A minibinder against the sulfur carrier protein ThiS

The starting design was a 91-residue minibinder that paired its fourth strand with a strand of ThiS, a sulfur carrier protein from Alphaproteobacteria, and laid its second helix across the adjoining sheet. Every structure and outcome described here was computed, and none was measured.

Target sequence: MPSAIWPPACRRGGSEARQGRCRRRLPHSKDSRLPLIQVNGEDRAVSSDTILGLVRELGLDVRKVAVERNLEIVPRSLHEATPLVDGDRVELVQFVGGG

Starting design: GKRKYRVILSFPSKEARKEFREKELRYFISFLEESFKNKGIKIKIKRHKEYGKNLTLEIEVDAELEEEVKILLRARSRSKYPELITIEFEQ

This is the structural model for those sequences.
Amino acid sequence: MPSAIWPPACRRGGSEARQGRCRRRLPHSKDSRLPLIQVNGEDRAVSSDTILGLVRELGLDVRKVAVERNLEIVPRSLHEATPLVDGDRVELVQFVGGG
Amino acid sequence: GKRKYRVILSFPSKEARKEFREKELRYFISFLEESFKNKGIKIKIKRHKEYGKNLTLEIEVDAELEEEVKILLRARSRSKYPELITIEFEQ
């Protein structure tokens, strides 16, 4: 069995080429399912695909963060619905103590 | 209303904190001052303290917290550091 020729079902390049039409920064990782984004100035491969997931992945309290994505504040009500896309620039501030 | 905050700038290392303090802190502070001034908002930055991987500013500003956050995020985005900004409320 010639395992060197994998069927098109693996389509590693096709789907990612179509996604590339959004012209975000292409990921450097070999696993294109992990978005590569910039978080507070540091490149980061994240395992989540939403702002909410990112906040949880960073270990921050989801109710005590402010998030800016690509220079636009993302309201907390939209954290779950806002996708992360390769090349996104995300800035976060956390809050501690009583206000 | 006018509020007093501790703003904690966190860095990946003491070396990064020191580099920021020596080369970028002045511009970071100037950006904050100009940003609030352009909105007609008075700001006072009283001191900076360094401990471990952190540099802390005491900021007095007469602005809504949301507006302060926007300006802090913008200031952060203009440099490589800090890696995290924490706003600590005082009782």
């Amino acid at each position: 069995m010639p395992s060197a020729i994998w069927p098109p079902a693996c389509r590693r390049g096709g789907s990612e080429a179509r996604q590339g039409r959004c012209r975000r920064r292409l990921p450097h990782s070999k696993d294109s399912r992990l978005p590569l984004i910039q978080v507070n100035g540091e490149d980061r491969a994240v395992s989540s695909d939403t702002i909410l997931g990112l906040v949880r992945e960073l270990g921050l309290d989801v109710r005590k963060v402010a998030v800016e994505r690509n220079l636009e504040i993302v309201p907390r009500s939209l954290h779950e619905a806002t996708p992360l896309v390769d090349g996104d620039r995300v800035e976060l501030v956390q809050f501690v103590g009583g206000g | 209303g006018k509020r007093k905050y501790r703003v904690i700038l966190s860095f990946p290392s003491k070396e990064a904190r020191k580099e920021f303090r020596e080369k970028e802190l002045r511009y970071f502070i100037s950006f904050l001052e100009e940003s609030f001034k352009n909105k007609g908002i008075k700001i006072k930055i009283k001191r900076h303290k360094e401990y471990g991987k952190n540099l802390t500013l005491e900021i007095e500003v007469d602005a809504e917290l949301e507006e302060e956050v926007k300006i802090l995020l913008r200031a952060r985005s203009r440099s490589k550091y800090p890696e995290l900004i924490t706003i600590e409320f005082e009782q």

Along the binder's strand, Ile85, Ile87 and Phe89 made backbone hydrogen bonds with target Gln94 and Val96, while their side chains covered a patch around target Val93 and Phe95. From the helix, binder Leu65, Val69 and Leu73 reached the same hydrophobic patch. Binder Arg74 and Arg76 formed salt bridges with target Glu68 and Glu91, respectively. Each set of mutations was made on the best design so far, called the working design.

The first design carried E83R+L84E+I85V, all in the pairing strand. Binder Glu83 had made a backbone hydrogen bond to target Asn40, while Leu84 and Ile85 rested on target Gln94 and Val93. It ranked far lower than the start. No reliable binding arrangement emerged, possibly because the changes at 84 and 85 removed nonpolar surface.

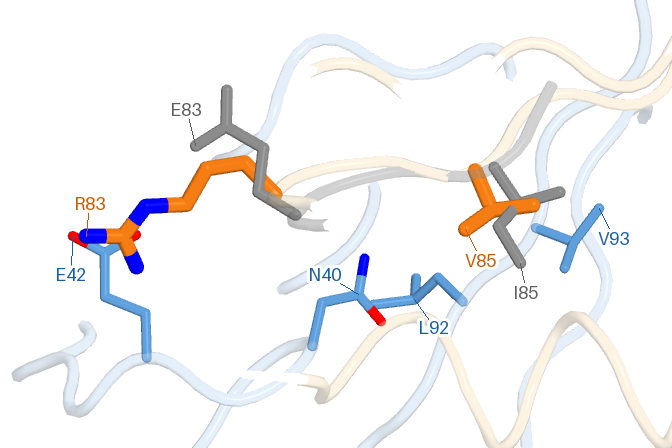
E83R and I85V overlaid on the earlier pose near target Asn40, Glu42 and Val93, with old side chains gray, new ones orange and target residues blue. Dashes in these pictures mark polar contacts in a single prediction; the text follows the consensus of the predictions, so the two can differ.

In R3G+I87V+E88K, binder Arg3 had no lasting target contact, Ile87 lay against target Val93 and Phe95, and Glu88 touched target Val96. This design was predicted to bind worse than the start and could not be placed with confidence. A shorter side chain at 87 may have covered the patch less well.

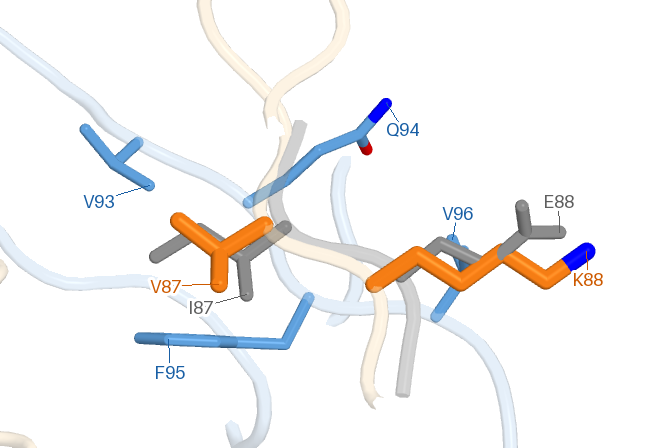
I87V and E88K overlaid on the earlier pose, beside target Val93 through Val96.

Next came K49R+S77R+E83R. Binder Lys49 had no regular partner, Ser77 on the helix touched target Glu91, and binder Glu83 sat near the like charge of target Glu42. By the model, this design was far more likely to bind, and it became the working design. Binder Arg77 took over the salt bridge to target Glu68 from Arg74 and touched target Leu71 and Glu91. Binder Arg83 kept the backbone bond to target Asn40, and Arg49 stayed out of the interface. A better charge match with this acidic surface probably helped, though no mutation was tested alone.

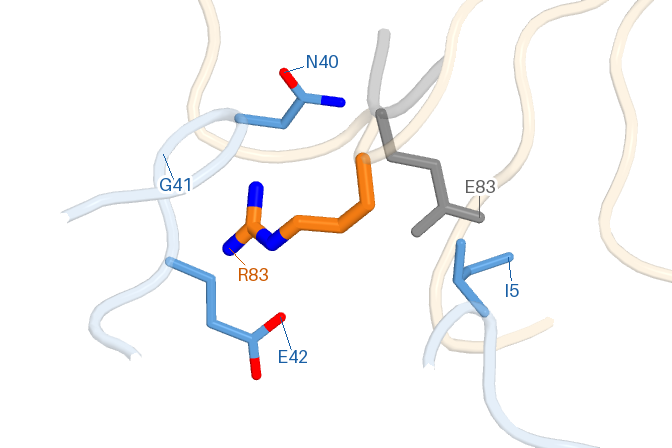
E83R beside target Ile5, Asn40, Gly41 and Glu42.

L65W+L73I+P82Y altered the helix and a loop. Binder Leu65 had touched target Phe95, Leu73 had rested on target Glu68, Glu91 and Val93, and Pro82 had grazed target Asn40. The result was expected to be a much weaker binder than the working design. Binder Trp65 and Ile73 kept the same partners and Tyr82 found none, so the contacts did not explain so large a drop.

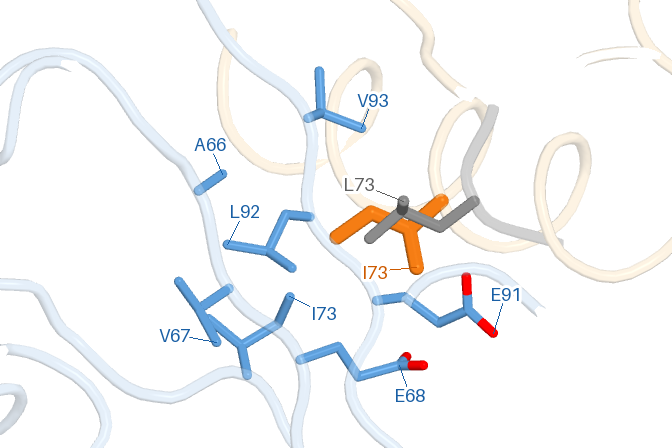
Binder L73I among target Glu68, Ile73, Glu91 and Val93.

L73M+P82A again replaced binder Leu73, over the target's sheet, and Pro82, at the edge of target Asn40. This design was predicted to bind better and became the working design, with both mutations carried forward. Binder Met73 kept leucine's partners and also reached target Ala66, Val67 and Ile73, while binder Ala82 made no lasting contact. The longer, flexible methionine plausibly fitted the sheet more fully, although the loop change may have contributed.

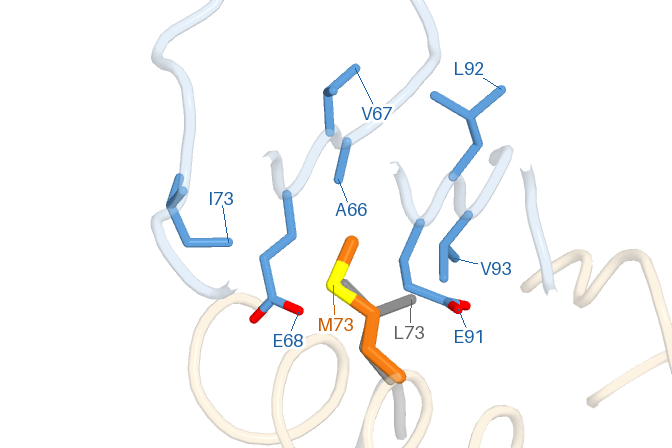
Binder L73M with target Ala66, Val67, Glu68, Ile73, Glu91 and Val93.

Before S10E+V69I+R83K, binder Ser10 had brushed target Ile5, Val69 had lain on target Val93 and Phe95, and Arg83 had made its backbone bond to target Asn40. The design ranked lower than the working design. Binder Glu10 made no lasting contact, Ile69 traded target Val93 for Ala66, and binder Lys83 kept the bond while touching target Ile5 and Glu42. The bulkier isoleucine might have shifted the helix's seating.

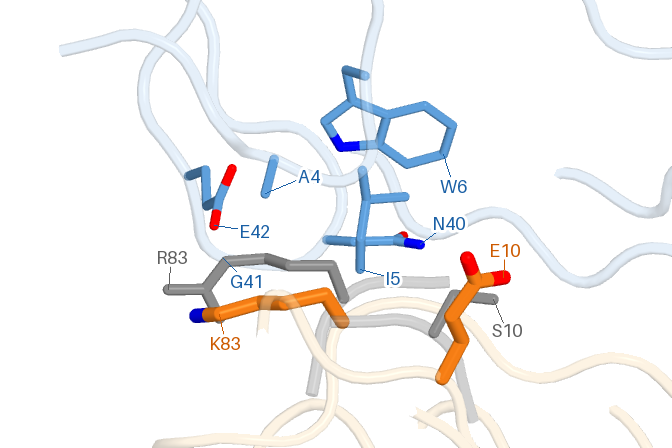
R83K and S10E near target Ile5, Trp6, Asn40 and Glu42.

R76I+R83Y+L84I replaced binder Arg76 and Arg83, both hydrogen-bonded to target Asn40, and binder Leu84, which by now leaned on target Ile5 and Trp6. Predicted binding was far worse, with no dependable placement. Isoleucine at 76 could not supply arginine's salt bridge to target Glu91, one likely cost among these changes.

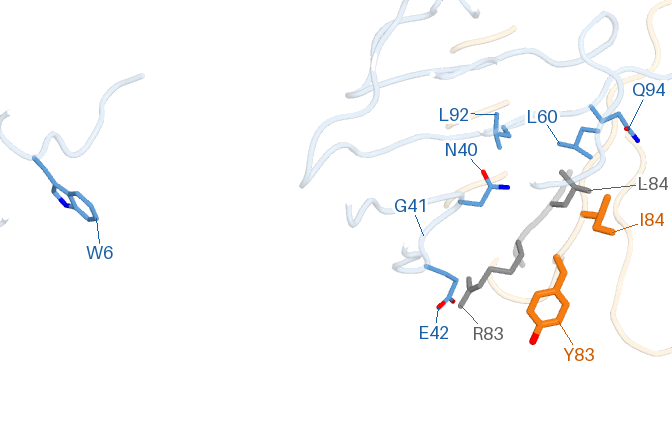
R83Y and L84I with target Trp6, Asn40, Glu42 and Gln94.

M73V+R77N+I87Y involved binder Met73, spread over the sheet, Arg77, paired with target Glu68, and Ile87, seated on target Val93 and Phe95. The model rated it far less likely to bind and left its position uncertain. Shorter reach at 73, lost charge at 77 and crowding at 87 were all plausible causes.

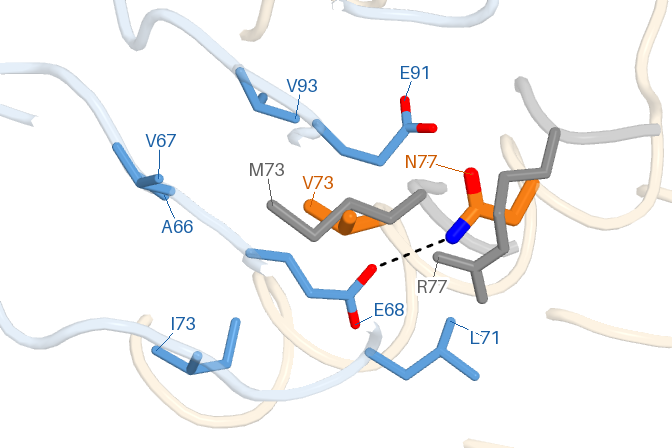
M73V and R77N facing target Glu68, Leu71, Glu91 and Val93.

I85Y+I87T changed the binder's strand isoleucines, both of which touched target Val93 and bonded through the backbone to target Gln94. It ranked far below the working design, and no convincing complex formed. A bulky tyrosine and a small, polar threonine probably suited the hydrophobic patch less well than isoleucine did.

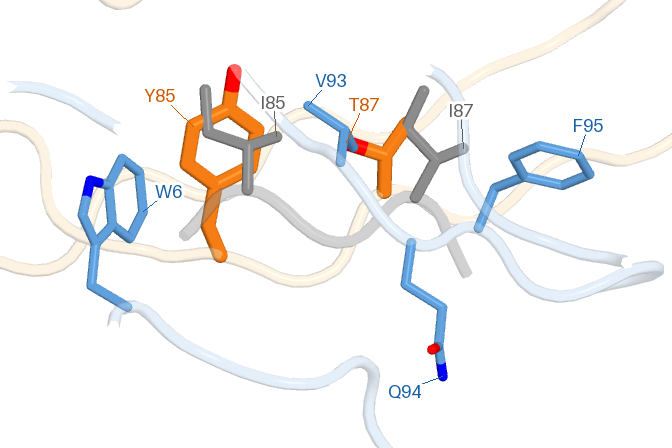
I87T and I85Y beside target Trp6, Val93, Gln94 and Phe95.

In L84E+F89P, binder Leu84 had touched target Ile5 and Trp6, while Phe89 had covered target Phe95 and Gly97 and bonded to the backbone of target Val96. A weaker binder was predicted. Binder Glu84 hydrogen-bonded to target Gln94 and the backbone of Ile5 and Trp6, but binder Pro89 touched only target Gly98. Proline lacks both an aromatic ring and a backbone NH, and those losses may have outweighed the new bonds.

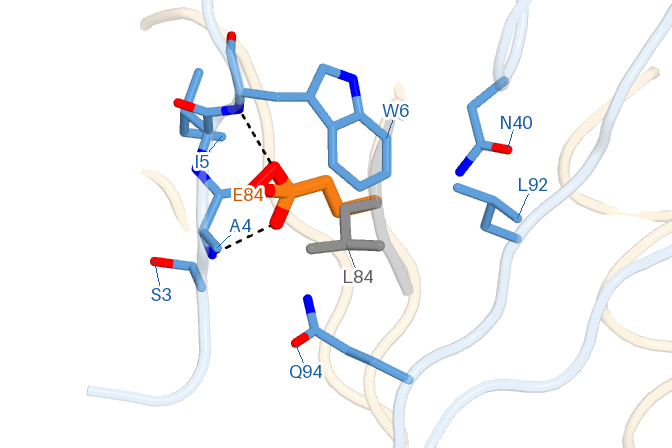
L84E with target Ala4, Ile5, Trp6 and Gln94.

D62S+L84E combined the same replacement of binder Leu84 with a change at Asp62, a binder loop residue outside the interface. This design was predicted to bind far worse than the working design. Binder Glu84 stayed against target Ile5 and Trp6, bonding to the latter's backbone, and binder Ser10 settled against target Ile5. These contacts offered no clear reason for the fall.

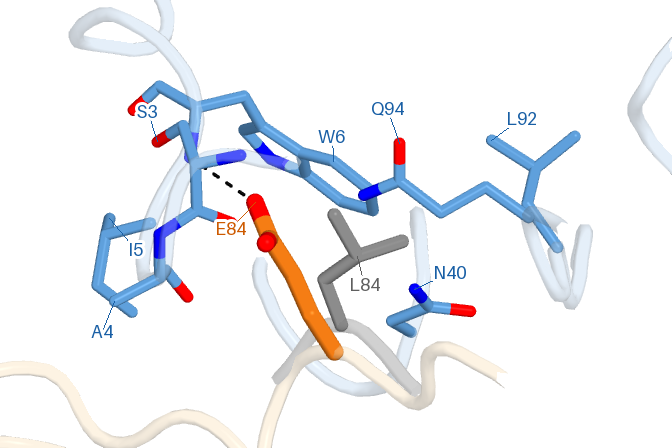
L84E beside target Ser3, Ala4, Ile5 and Trp6.

I41A+L84E changed binder Ile41, in a loop with no lasting target contact, along with Leu84, the neighbor of target Ile5 and Trp6. It ranked far lower. Binder Glu84 only skimmed target Asn40, Leu60 and Gln94, though binder Met73 gained target Leu92. Lost packing at 84 or a loosened binder fold could have been responsible.

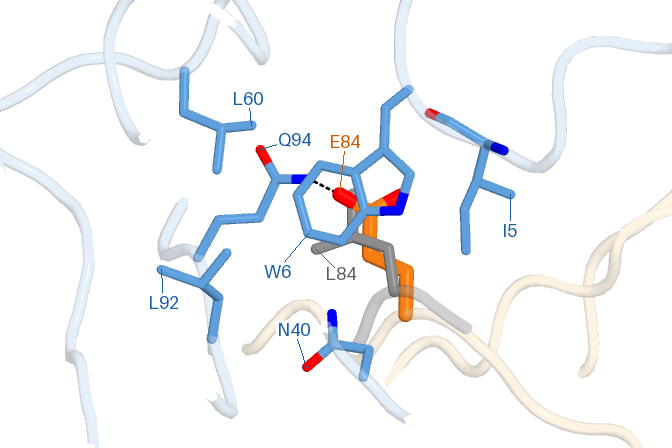
L84E among target Ile5, Trp6, Asn40, Leu60 and Gln94.

L84E+E90L paired that strand mutation with one at binder Glu90, which lay just past the strand without a regular partner. By the model, it was less likely to bind. Binder Leu90 found no partner either, and Glu84 merely grazed target Asn40 and Gln94. Every design containing Glu84 had lost ground, with or without new hydrogen bonds, which suggested a preference for leucine, although the mutation was never isolated.

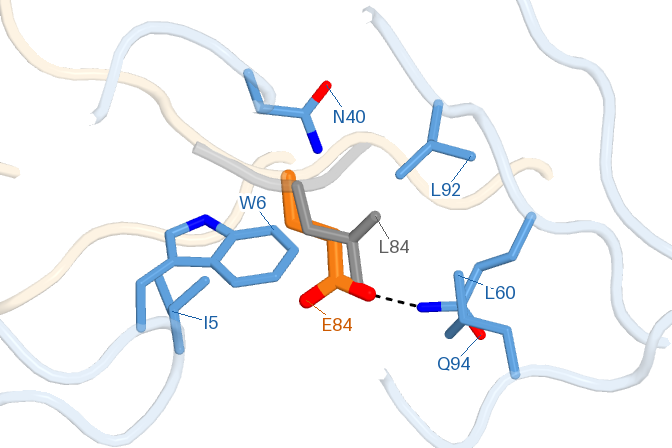
L84E near target Ile5, Trp6, Asn40 and Gln94.

R76F+R77I+R83I put hydrophobic residues in place of the binder arginines that engaged target Glu91, Glu68 and Asn40. The design was expected to be a far weaker binder and had no well-defined position on the target. Removing positive charge opposite the target's glutamates was the likely reason.

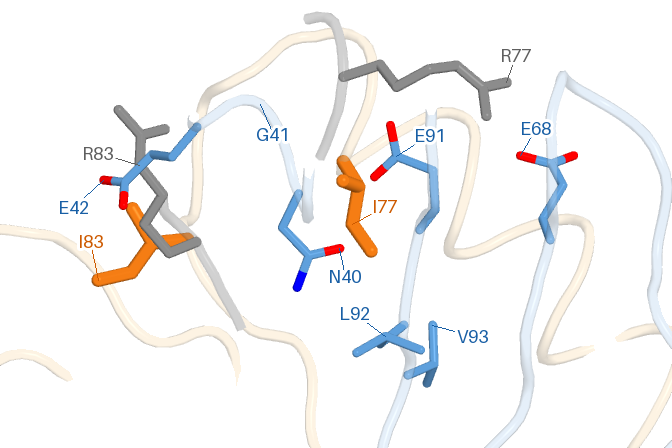
R77I and R83I with target Asn40, Glu42, Glu68 and Glu91.

For L65V+L84N, the old contacts were binder Leu65 with target Phe95, and binder Leu84 with target Ile5 and Trp6. The design ranked lower. Binder Val65 kept its partner, while Asn84 held target Trp6, lost target Ile5 and hydrogen-bonded to target Asn40. Binder Arg83 lost its own bond to that residue, so the new polar contact may simply have displaced an existing one.

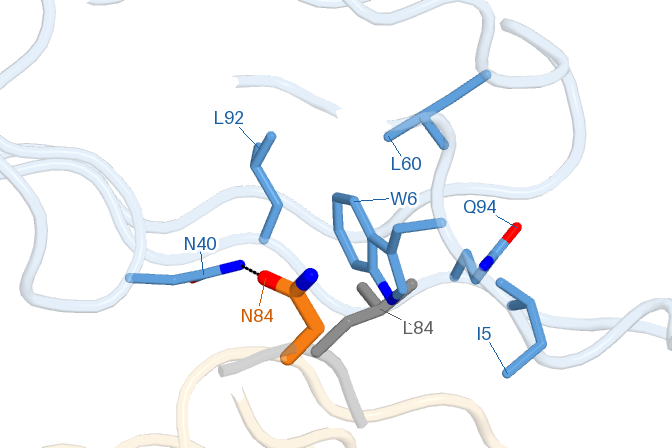
L84N beside target Ile5, Trp6 and Asn40.

Y51M+R83L+I85N changed binder Tyr51, outside the interface, Arg83, bonded to target Asn40, and Ile85, which met target Val93 and Gln94. Binding was predicted to be far worse, and the complex remained uncertain. Asparagine at 85 would have set a polar group against a nonpolar surface, and the charge lost at 83 may also have mattered.

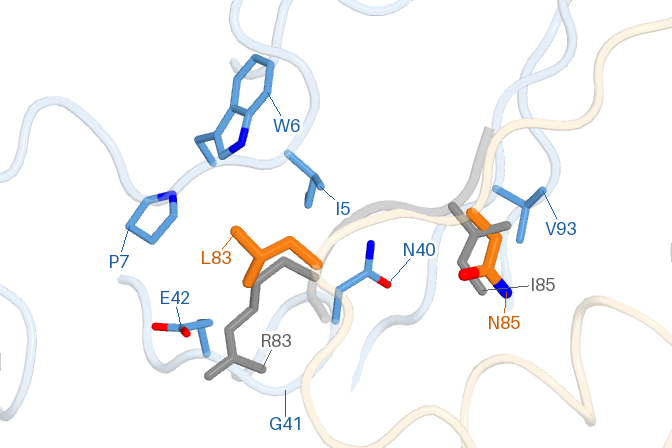
R83L and I85N near target Asn40, Glu42 and Val93.

In A82E+I87P, binder Ala82 had no regular partner, whereas Ile87 paired with the backbone of target Gln94 and Val96. The model found this design far less likely to bind and gave no trustworthy placement. Proline in mid-strand probably disrupted the pairing, since it cannot donate a backbone hydrogen bond.

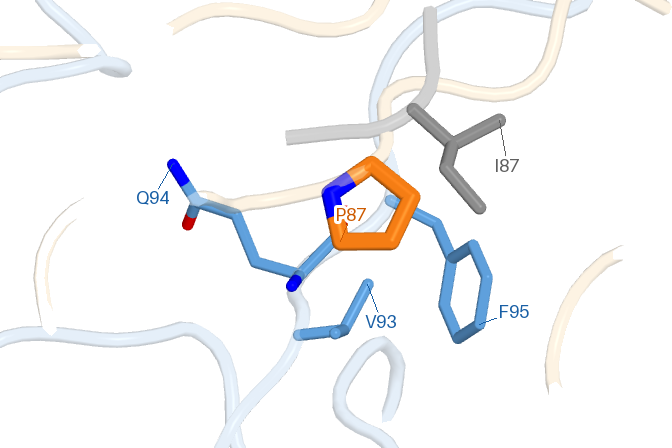
I87P overlaid on the earlier pose, with target Val93, Gln94 and Phe95.

N54F+A82R altered binder Asn54, in the third strand, and Ala82, in the loop, neither in lasting contact with the target. It ranked far lower, without a reliable bound structure. The earlier contacts did not account for this, though an effect on the binder's own shape was possible.

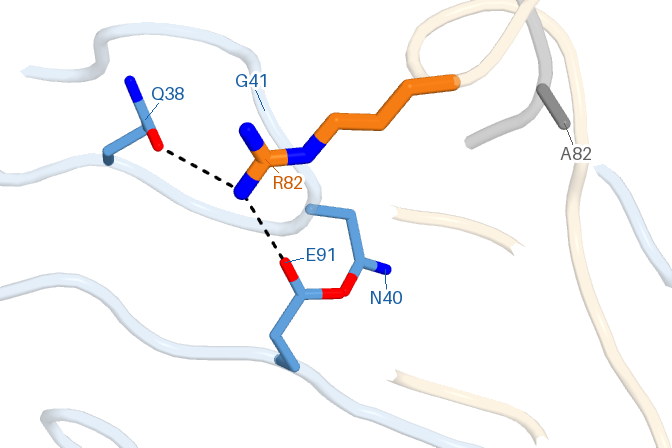
A82R near target Gln38, Asn40, Gly41 and Glu91.

The best design overall was the fifth, carrying K49R+L73M+S77R+P82A+E83R relative to the start. It ranked far higher than the starting design, and its interface was predicted with confidence.

Final design: GKRKYRVILSFPSKEARKEFREKELRYFISFLEESFKNKGIKIKIKRHREYGKNLTLEIEVDAELEEEVKILMRARRRSKYARLITIEFEQ

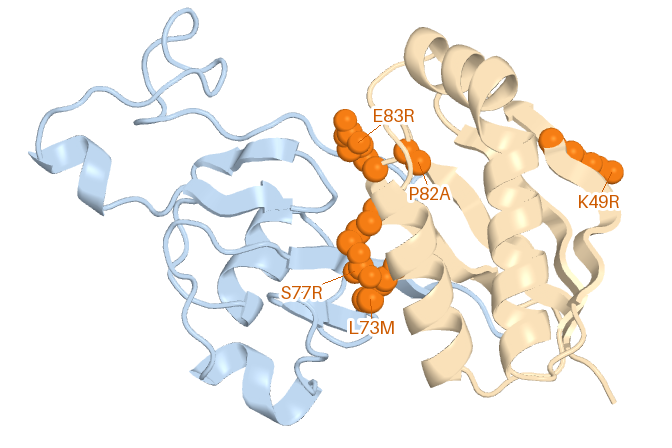
The final complex, with the target pale blue, the binder pale orange and side chains that differ from the start as orange spheres.

The predictions favored a binder strand paired with the backbone of target Gln94 and Val96, with binder Ile85, Ile87 and Phe89 covering target Val93 and Phe95, and binder Leu84 against target Ile5 and Trp6. On the binder's helix, they favored nonpolar Leu65 and Val69 over the same patch and a long, flexible methionine at 73. They also favored arginine at binder positions 76, 77 and 83, the first two forming salt bridges with target Glu91 and Glu68, and the last replacing a negative charge near target Glu42.

They disfavored proline in the pairing strand, polar residues at binder position 84, smaller, polar or aromatic replacements at 85 and 87, and removal of those arginines. Because mutations always came in groups, these preferences remained inferences, and added contacts alone did not guarantee better predicted binding.